User: The target is a carbonyl reductase from Protostomia: MSSTAKKLDGRIAIVTASTDGIGFAVAKRLASDGAQVVVSSRKQKNVDAAVAKLKTEGLTVTGMVCHVGLKEDREKLIEDTVSKFGGLDILISNAAVNPVFGPVLSCPEDAWDKIFDINVKTAFLLAKSAVPHMEKRGRGSIIFISSIAGFQPFSALGAYSVSKTALLGLTKVLAQEVGHSGIRVNCIAPGVIQTKFSAMLVDNDDVRNKVLEGIPLQRIGQPDDMGGLASFLCSDDASFITGENIVAAGGAQSRL

The starting binder is a nanobody: QVQLVESGGGLVQPGGSLRLSCAASGFTISDNYMTWVRQAPGKGPEWIATIYEDGSLYYDDSTKGRFTISRDNAKNTLYLQMTSLKPEDTALYYCAKEMDDGNSDYFSYLGYRGPGTQVTVSS

The predicted pose of the binder on its target:
Amino acid sequence: MSSTAKKLDGRIAIVTASTDGIGFAVAKRLASDGAQVVVSSRKQKNVDAAVAKLKTEGLTVTGMVCHVGLKEDREKLIEDTVSKFGGLDILISNAAVNPVFGPVLSCPEDAWDKIFDINVKTAFLLAKSAVPHMEKRGRGSIIFISSIAGFQPFSALGAYSVSKTALLGLTKVLAQEVGHSGIRVNCIAPGVIQTKFSAMLVDNDDVRNKVLEGIPLQRIGQPDDMGGLASFLCSDDASFITGENIVAAGGAQSRL
Amino acid sequence: QVQLVESGGGLVQPGGSLRLSCAASGFTISDNYMTWVRQAPGKGPEWIATIYEDGSLYYDDSTKGRFTISRDNAKNTLYLQMTSLKPEDTALYYCAKEMDDGNSDYFSYLGYRGPGTQVTVSS
């Protein structure tokens, strides 16, 4: 890894739900680009494993356990980061849940509440806790991880899709409120990203071909596809980009 | 290290019952979201039910009232009790453990699954 020109040197970053998947890929890329990164998840063993894995790749990060649904955990994540490193510059709000599949009219009320609590309320509350510290630094970057389902809901993911649409609005309203403080707020909306489970979908030729029909780049995404975009958005190269909801889906559902 | 082994499938007549088991090792079932999914030949995966670590239960409408997800924490085992089985329930049934990060890909929070157990509902 070369570090002759690190665009995030001096930045202090928190990435929630970052011990696997998109969050891990984003945390890895921010660390590669010079940021001091806090990785977090609900389980100490997963946090420890993620920290160890990045260390074998030459990257030093700090791990913290955080259940984003718990107020004390959210507050401690922010407070401990600021105490340990002296500030906060970057917040990547990546944690999300989806406990149900099917028509939205079939969604149980308590599942709806859980989806909105984790996917929307906690994203807002984390940003609310982070902003005062970014104001003290005179700079900041907040990224919400949404989904292309937030732009065009998928029928089997109704309540989840609505929650991801809510993040698009949250991005815009926060950008308007904090821009005068040098804090930028943007959203990444990933398309279909390969995971261990979703690999079963693409192993079936008929299913794979159907998924790929909607993707101009003719592949499903990888978690690493999100890292570069996140790092760019957090960097000074994106200094005039705020309030934007950016789709990264290989051309799926592209729009003006 | 993480392993999930489903069992209890078989051939059953319409209207019959089966209880599927999912023995877990390498992690504690009660610390995780656990899910049952099925897949019929030539179709994509179909979600059935999820149990959260706090005991909250969520069911797909097509099997609600007929299928019950549960767990035995002392045995580290997940169950799916199936009743009033129909030919359209014929599928390979999997249990799945959540991925840690709860990410926004449609199935990305389901990181590990077992090899599955076949359920065939036929006269």

Where do they meet?

Model: The binder's CDR3 reaches among target D20, I22, Y160 and F197, while CDR1, CDR2 and framework residues cover the target loop from V97 to F101. Numbering is sequential along each chain, rather than an antibody scheme. All structures and binding changes here are computed predictions, with nothing measured in a lab.

User: What does the first trial, F107Y in CDR3, do?

Model: It comes out about level with the start in the prediction. The ring keeps target F197 and trades L201 for V211, with no evident benefit from the hydroxyl. The start remains the working design.

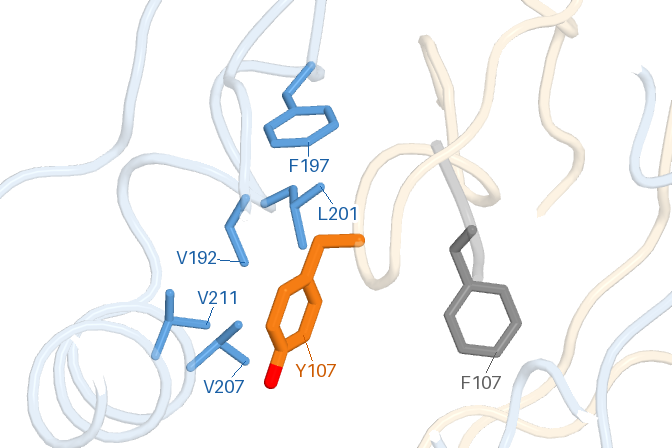
F107Y near target F197, L201 and V211, with the old side chain gray, the new one orange and target residues blue. In every panel, a dashed line is a polar contact in that particular model; a bond that most other predictions lack is treated as absent in the text.

User: And S108D next door?

Model: The prediction hardly moves. Serine has no steady target contact, and aspartate only grazes target T195 in a shifted pose.

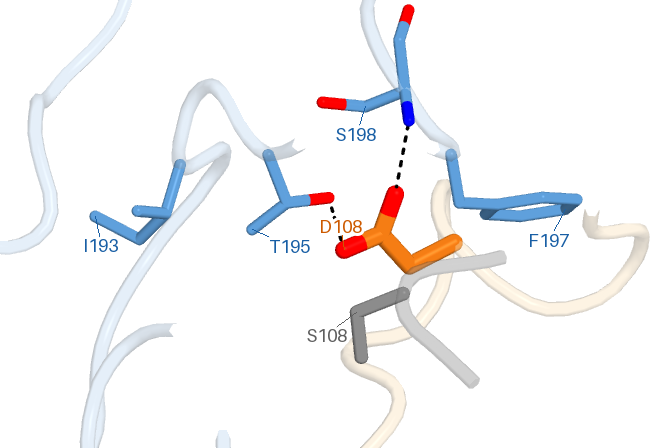
S108D near target T195 and F197.

User: What about D100H, also in CDR3?

Model: It ties with the working design. Hydrogen bonds to target T19, S41 and N46 give way to light contact with R42 and A96. The pose shifts, and binder Y109 gains a hydrogen bond to target V100's backbone, perhaps compensating.

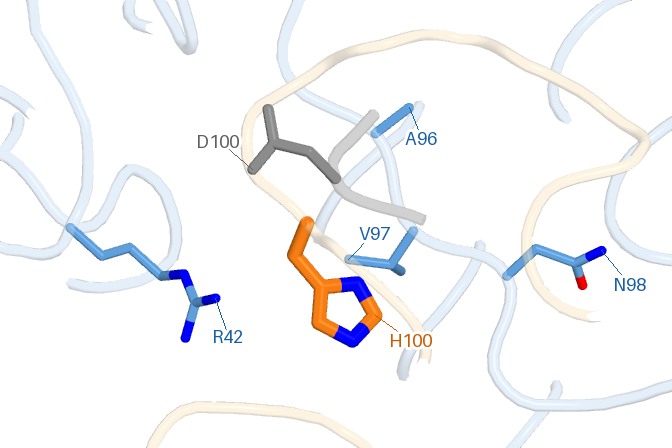
D100H near target R42 and A96.

User: How does K97F, at the base of CDR3, fare?

Model: It comes out behind in the prediction. The lysine has no steady target contact and the variant cannot be placed reliably, so contacts don't explain the loss.

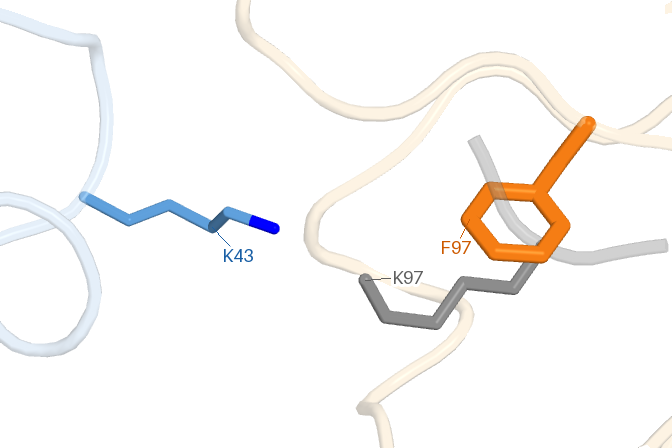
K97F near target K43.

User: What if CDR3 takes D101N/L110M/G111A together?

Model: The result is about even. Binder N101 loosens against target A17 and D20, and M110 gives up F197 to brush L201. Binder A111 now rests against target S198 and L201, possibly offsetting those losses.

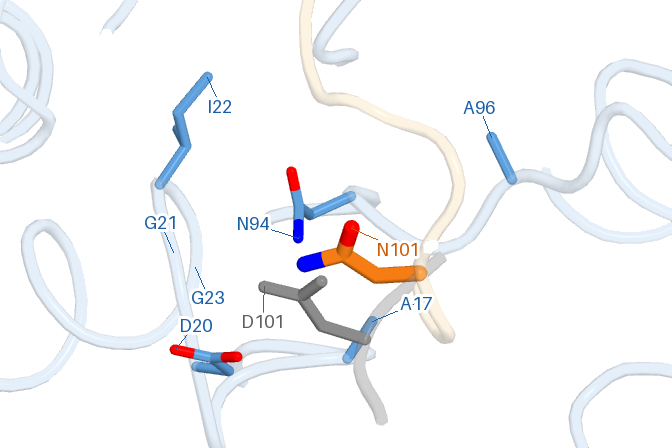
D101N near target A17, D20 and N94.

User: And D101G alone?

Model: It comes out ahead in the prediction and becomes the working design. Aspartate lies against target A17 and D20, whereas glycine only skims A17, N94 and A96. Binder S104 and G111 gain hydrogen bonds to the target backbone at G191 and F197, so removing the side chain may let the loop settle in this pose.

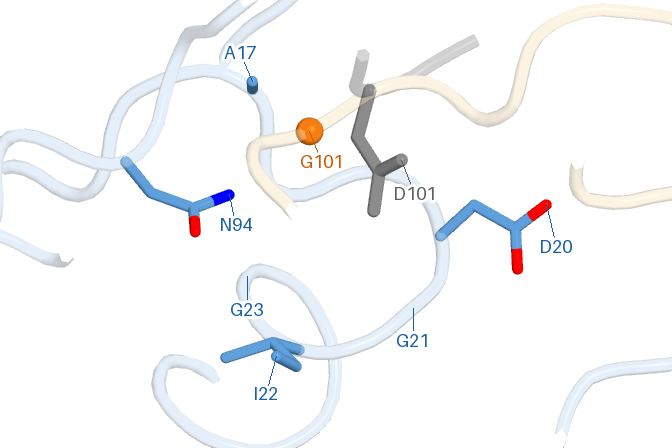
D101G near target A17, D20 and N94.

User: What does S104Y do in the middle of CDR3?

Model: It finishes level, so it isn't kept. Serine touches target P190 and hydrogen-bonds to G191's backbone, while tyrosine lies against V97, N98 and Y160. The shifted pose loses framework contacts with target F197 and M200, which may cancel the gain.

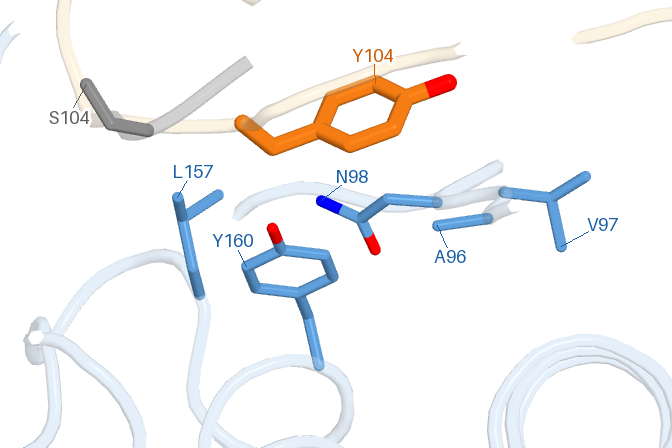
S104Y near target V97, N98 and Y160.

User: What about D31W/G101N/L110Q, across CDR1 and CDR3?

Model: That falls far behind in the prediction. Beforehand, binder D31 contacts target K43 and binder L110 contacts target F197. The variant has no dependable pose, so no single swap can be blamed.

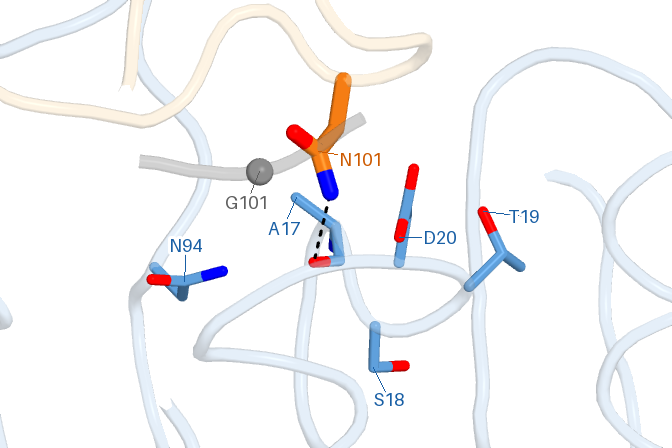
G101N near target A17, D20 and N94.

User: And Y52F/G101D/S104Y, across CDR2 and CDR3?

Model: This comes out far ahead in the prediction and becomes the working design. Binder F52 keeps target P99 and K114. In a shifted pose, the restored D101 meets target G21 and hydrogen-bonds to I22's backbone, while binder Y104 lies against target V97, N98 and Y160. Binder Y33 also gains a hydrogen bond to target N98's backbone. Since S104Y alone ties and removing D101 helps earlier, the swaps probably depend on one another.

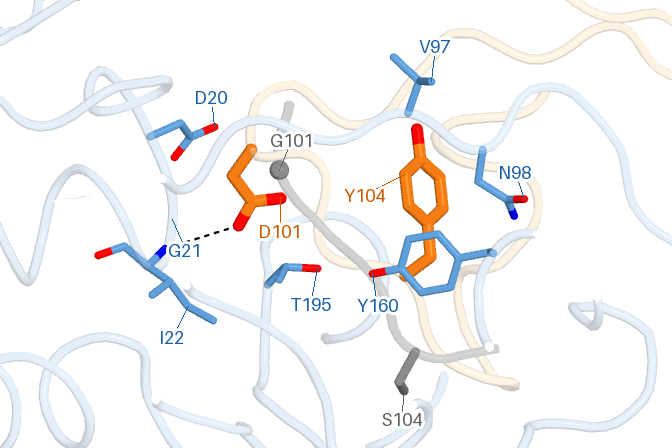
S104Y and G101D near target G21, I22, V97, N98 and Y160.

User: What happens with Y104T?

Model: The prediction puts it behind. Threonine touches target I22 instead of V97, N98 and Y160, suggesting that this pose relies on the ring's reach.

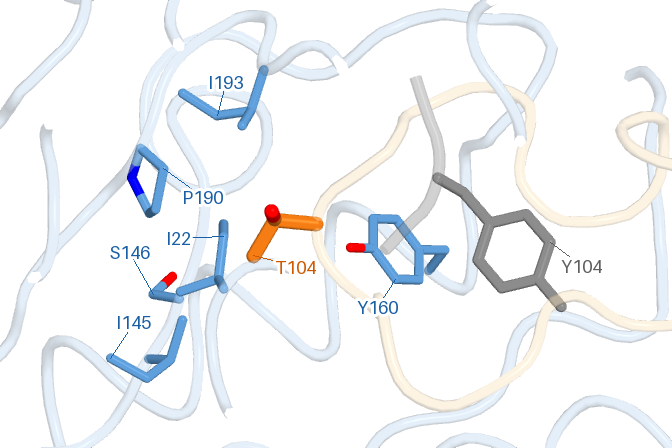
Y104T near target I22 and Y160.

User: How about F52I/Y104L/S108G?

Model: It also trails the working design. Binder I52 loses target P99 and scarcely reaches K114, binder L104 keeps target N98 and Y160 but loses V97, and binder position 108 still has no steady partner. Flat rings may cover these surfaces better, though the effects aren't separated.

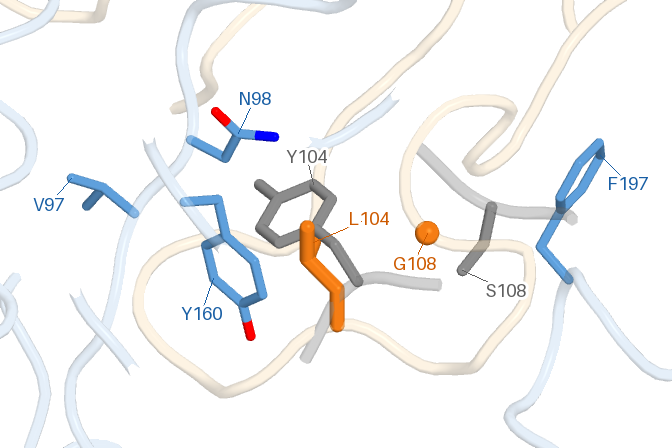
Y104L and S108G near target V97, N98, Y160 and F197.

User: And D31S/Y33L/Y112R, in CDR1 and CDR3?

Model: It comes out behind in the prediction. Binder S31 and R112 retain only faint contact with target K43 and F197, respectively. Binder L33 loses tyrosine's close fit along target V97 to P99 and its hydrogen bond. Any of these losses could matter.

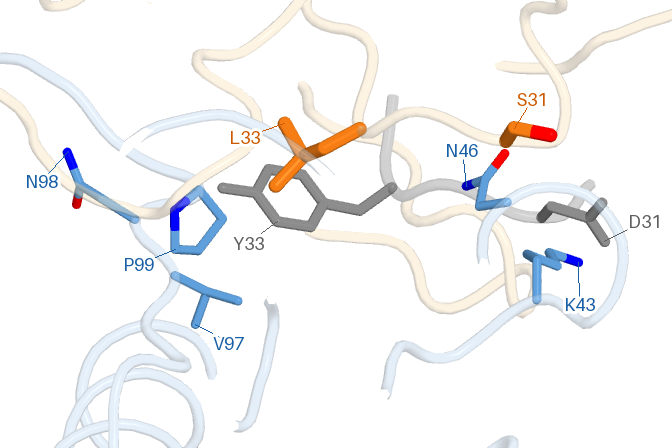
Y33L and D31S near target K43, N98 and P99.

User: What does D101E do?

Model: It lands behind the working design. Glutamate keeps the charge but moves to target A17, losing G21 and the hydrogen bond to I22. The extra carbon seems to spoil the fit to that backbone.

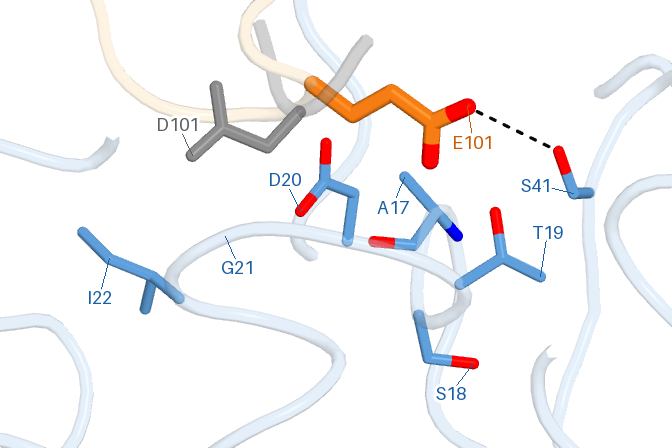
D101E near target A17, G21 and I22.

User: What about Y58A/D100R/Y112R, in CDR2 and CDR3?

Model: The prediction places it far behind. Binder A58 touches target P108 instead of D110, A111 and K114. Binder R100 replaces a salt bridge to target K43 with a positive charge beside R42, while binder R112 keeps target F197. Lost packing and repulsion are both plausible causes.

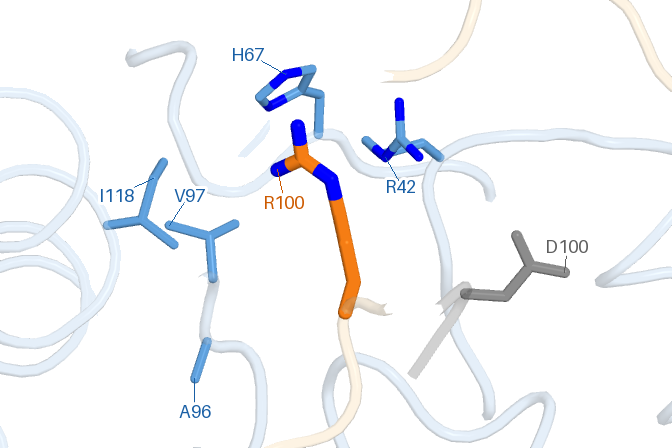
D100R near target R42, A96 and V97.

User: And D100F by itself?

Model: It comes out behind. The ring finds target R42, V68, V97 and I118, but the K43 salt bridge goes, as does the one between binder E98 and target R42. The new packing apparently doesn't repay that in this pose.

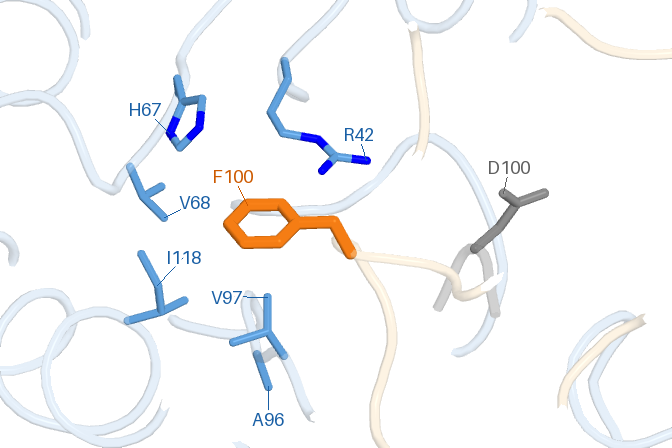
D100F near target R42, V68, V97 and I118.

User: How does G102L in CDR3 fare?

Model: It drops far behind in the prediction. Glycine's backbone hydrogen-bonds to target Y160, whereas leucine meets T195 in a shifted pose. Neighboring binder D101 and N103 lose their packing with target G21 and I22, so the loop probably needs glycine's small size or flexibility.

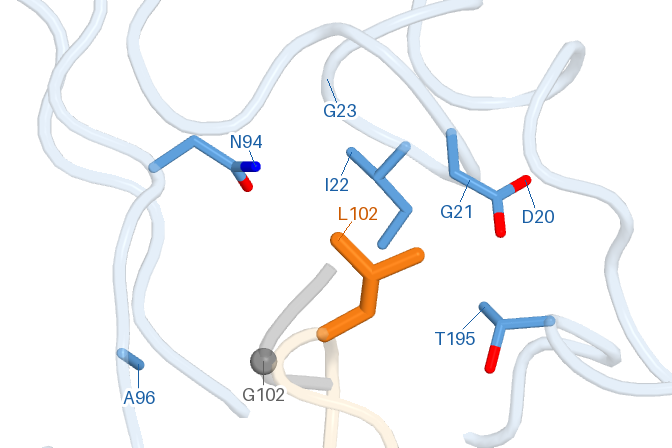
G102L near target G21, I22 and T195.

User: And T35L/L110F/Y112I, in CDR1 and CDR3?

Model: The prediction is essentially unchanged, and the working design stays. Binder L35 still just grazes target P99, while binder F110 and I112 keep target F101 and F197, respectively. These spots seem to accept other hydrophobic shapes.

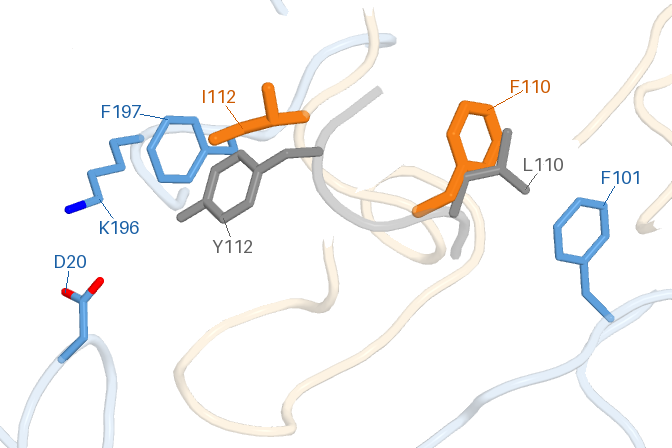
Y112I and L110F near target F101 and F197.

User: Which design is best overall?

Model: It is the start plus Y52F/S104Y, with position 101 back at aspartate: QVQLVESGGGLVQPGGSLRLSCAASGFTISDNYMTWVRQAPGKGPEWIATIFEDGSLYYDDSTKGRFTISRDNAKNTLYLQMTSLKPEDTALYYCAKEMDDGNYDYFSYLGYRGPGTQVTVSS

It comes out far ahead of the start in the prediction, with a confidently modelled interface.

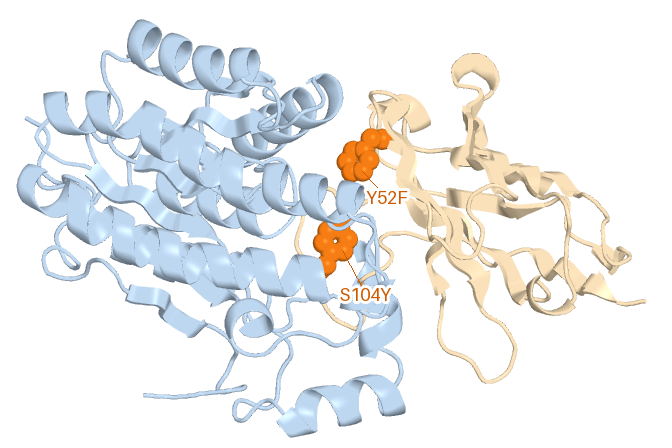
The final complex, with the target pale blue, the binder pale orange and side chains that differ from the start as orange spheres.

User: So what does this target want from a binder?

Model: The predictions favor aromatic rings around the target's V97 to F101 loop and its K114. Binder Y104, which also meets target Y160, has the most direct support. The case for binder Y33, F52 and Y58 rests on their contacts and on grouped swaps.

In the final pose, they favor a short acid at binder 101 against the backbone of target I22, and glycine at binder 102. Binder E53, E98 and D100 supply acids for the target's R42 and K43, though histidine is tolerated at 100 in the starting design. Hydrophobic side chains at binder 107, 110 and 112 cover target L201, F101 and F197, with some freedom of shape.

The predictions argue against phenylalanine at binder 97 or 100, a longer acid at 101, bulk at 102 and shrinking Y104. Combinations deserve testing too, because a swap that changes little alone can belong to a design that comes out far ahead.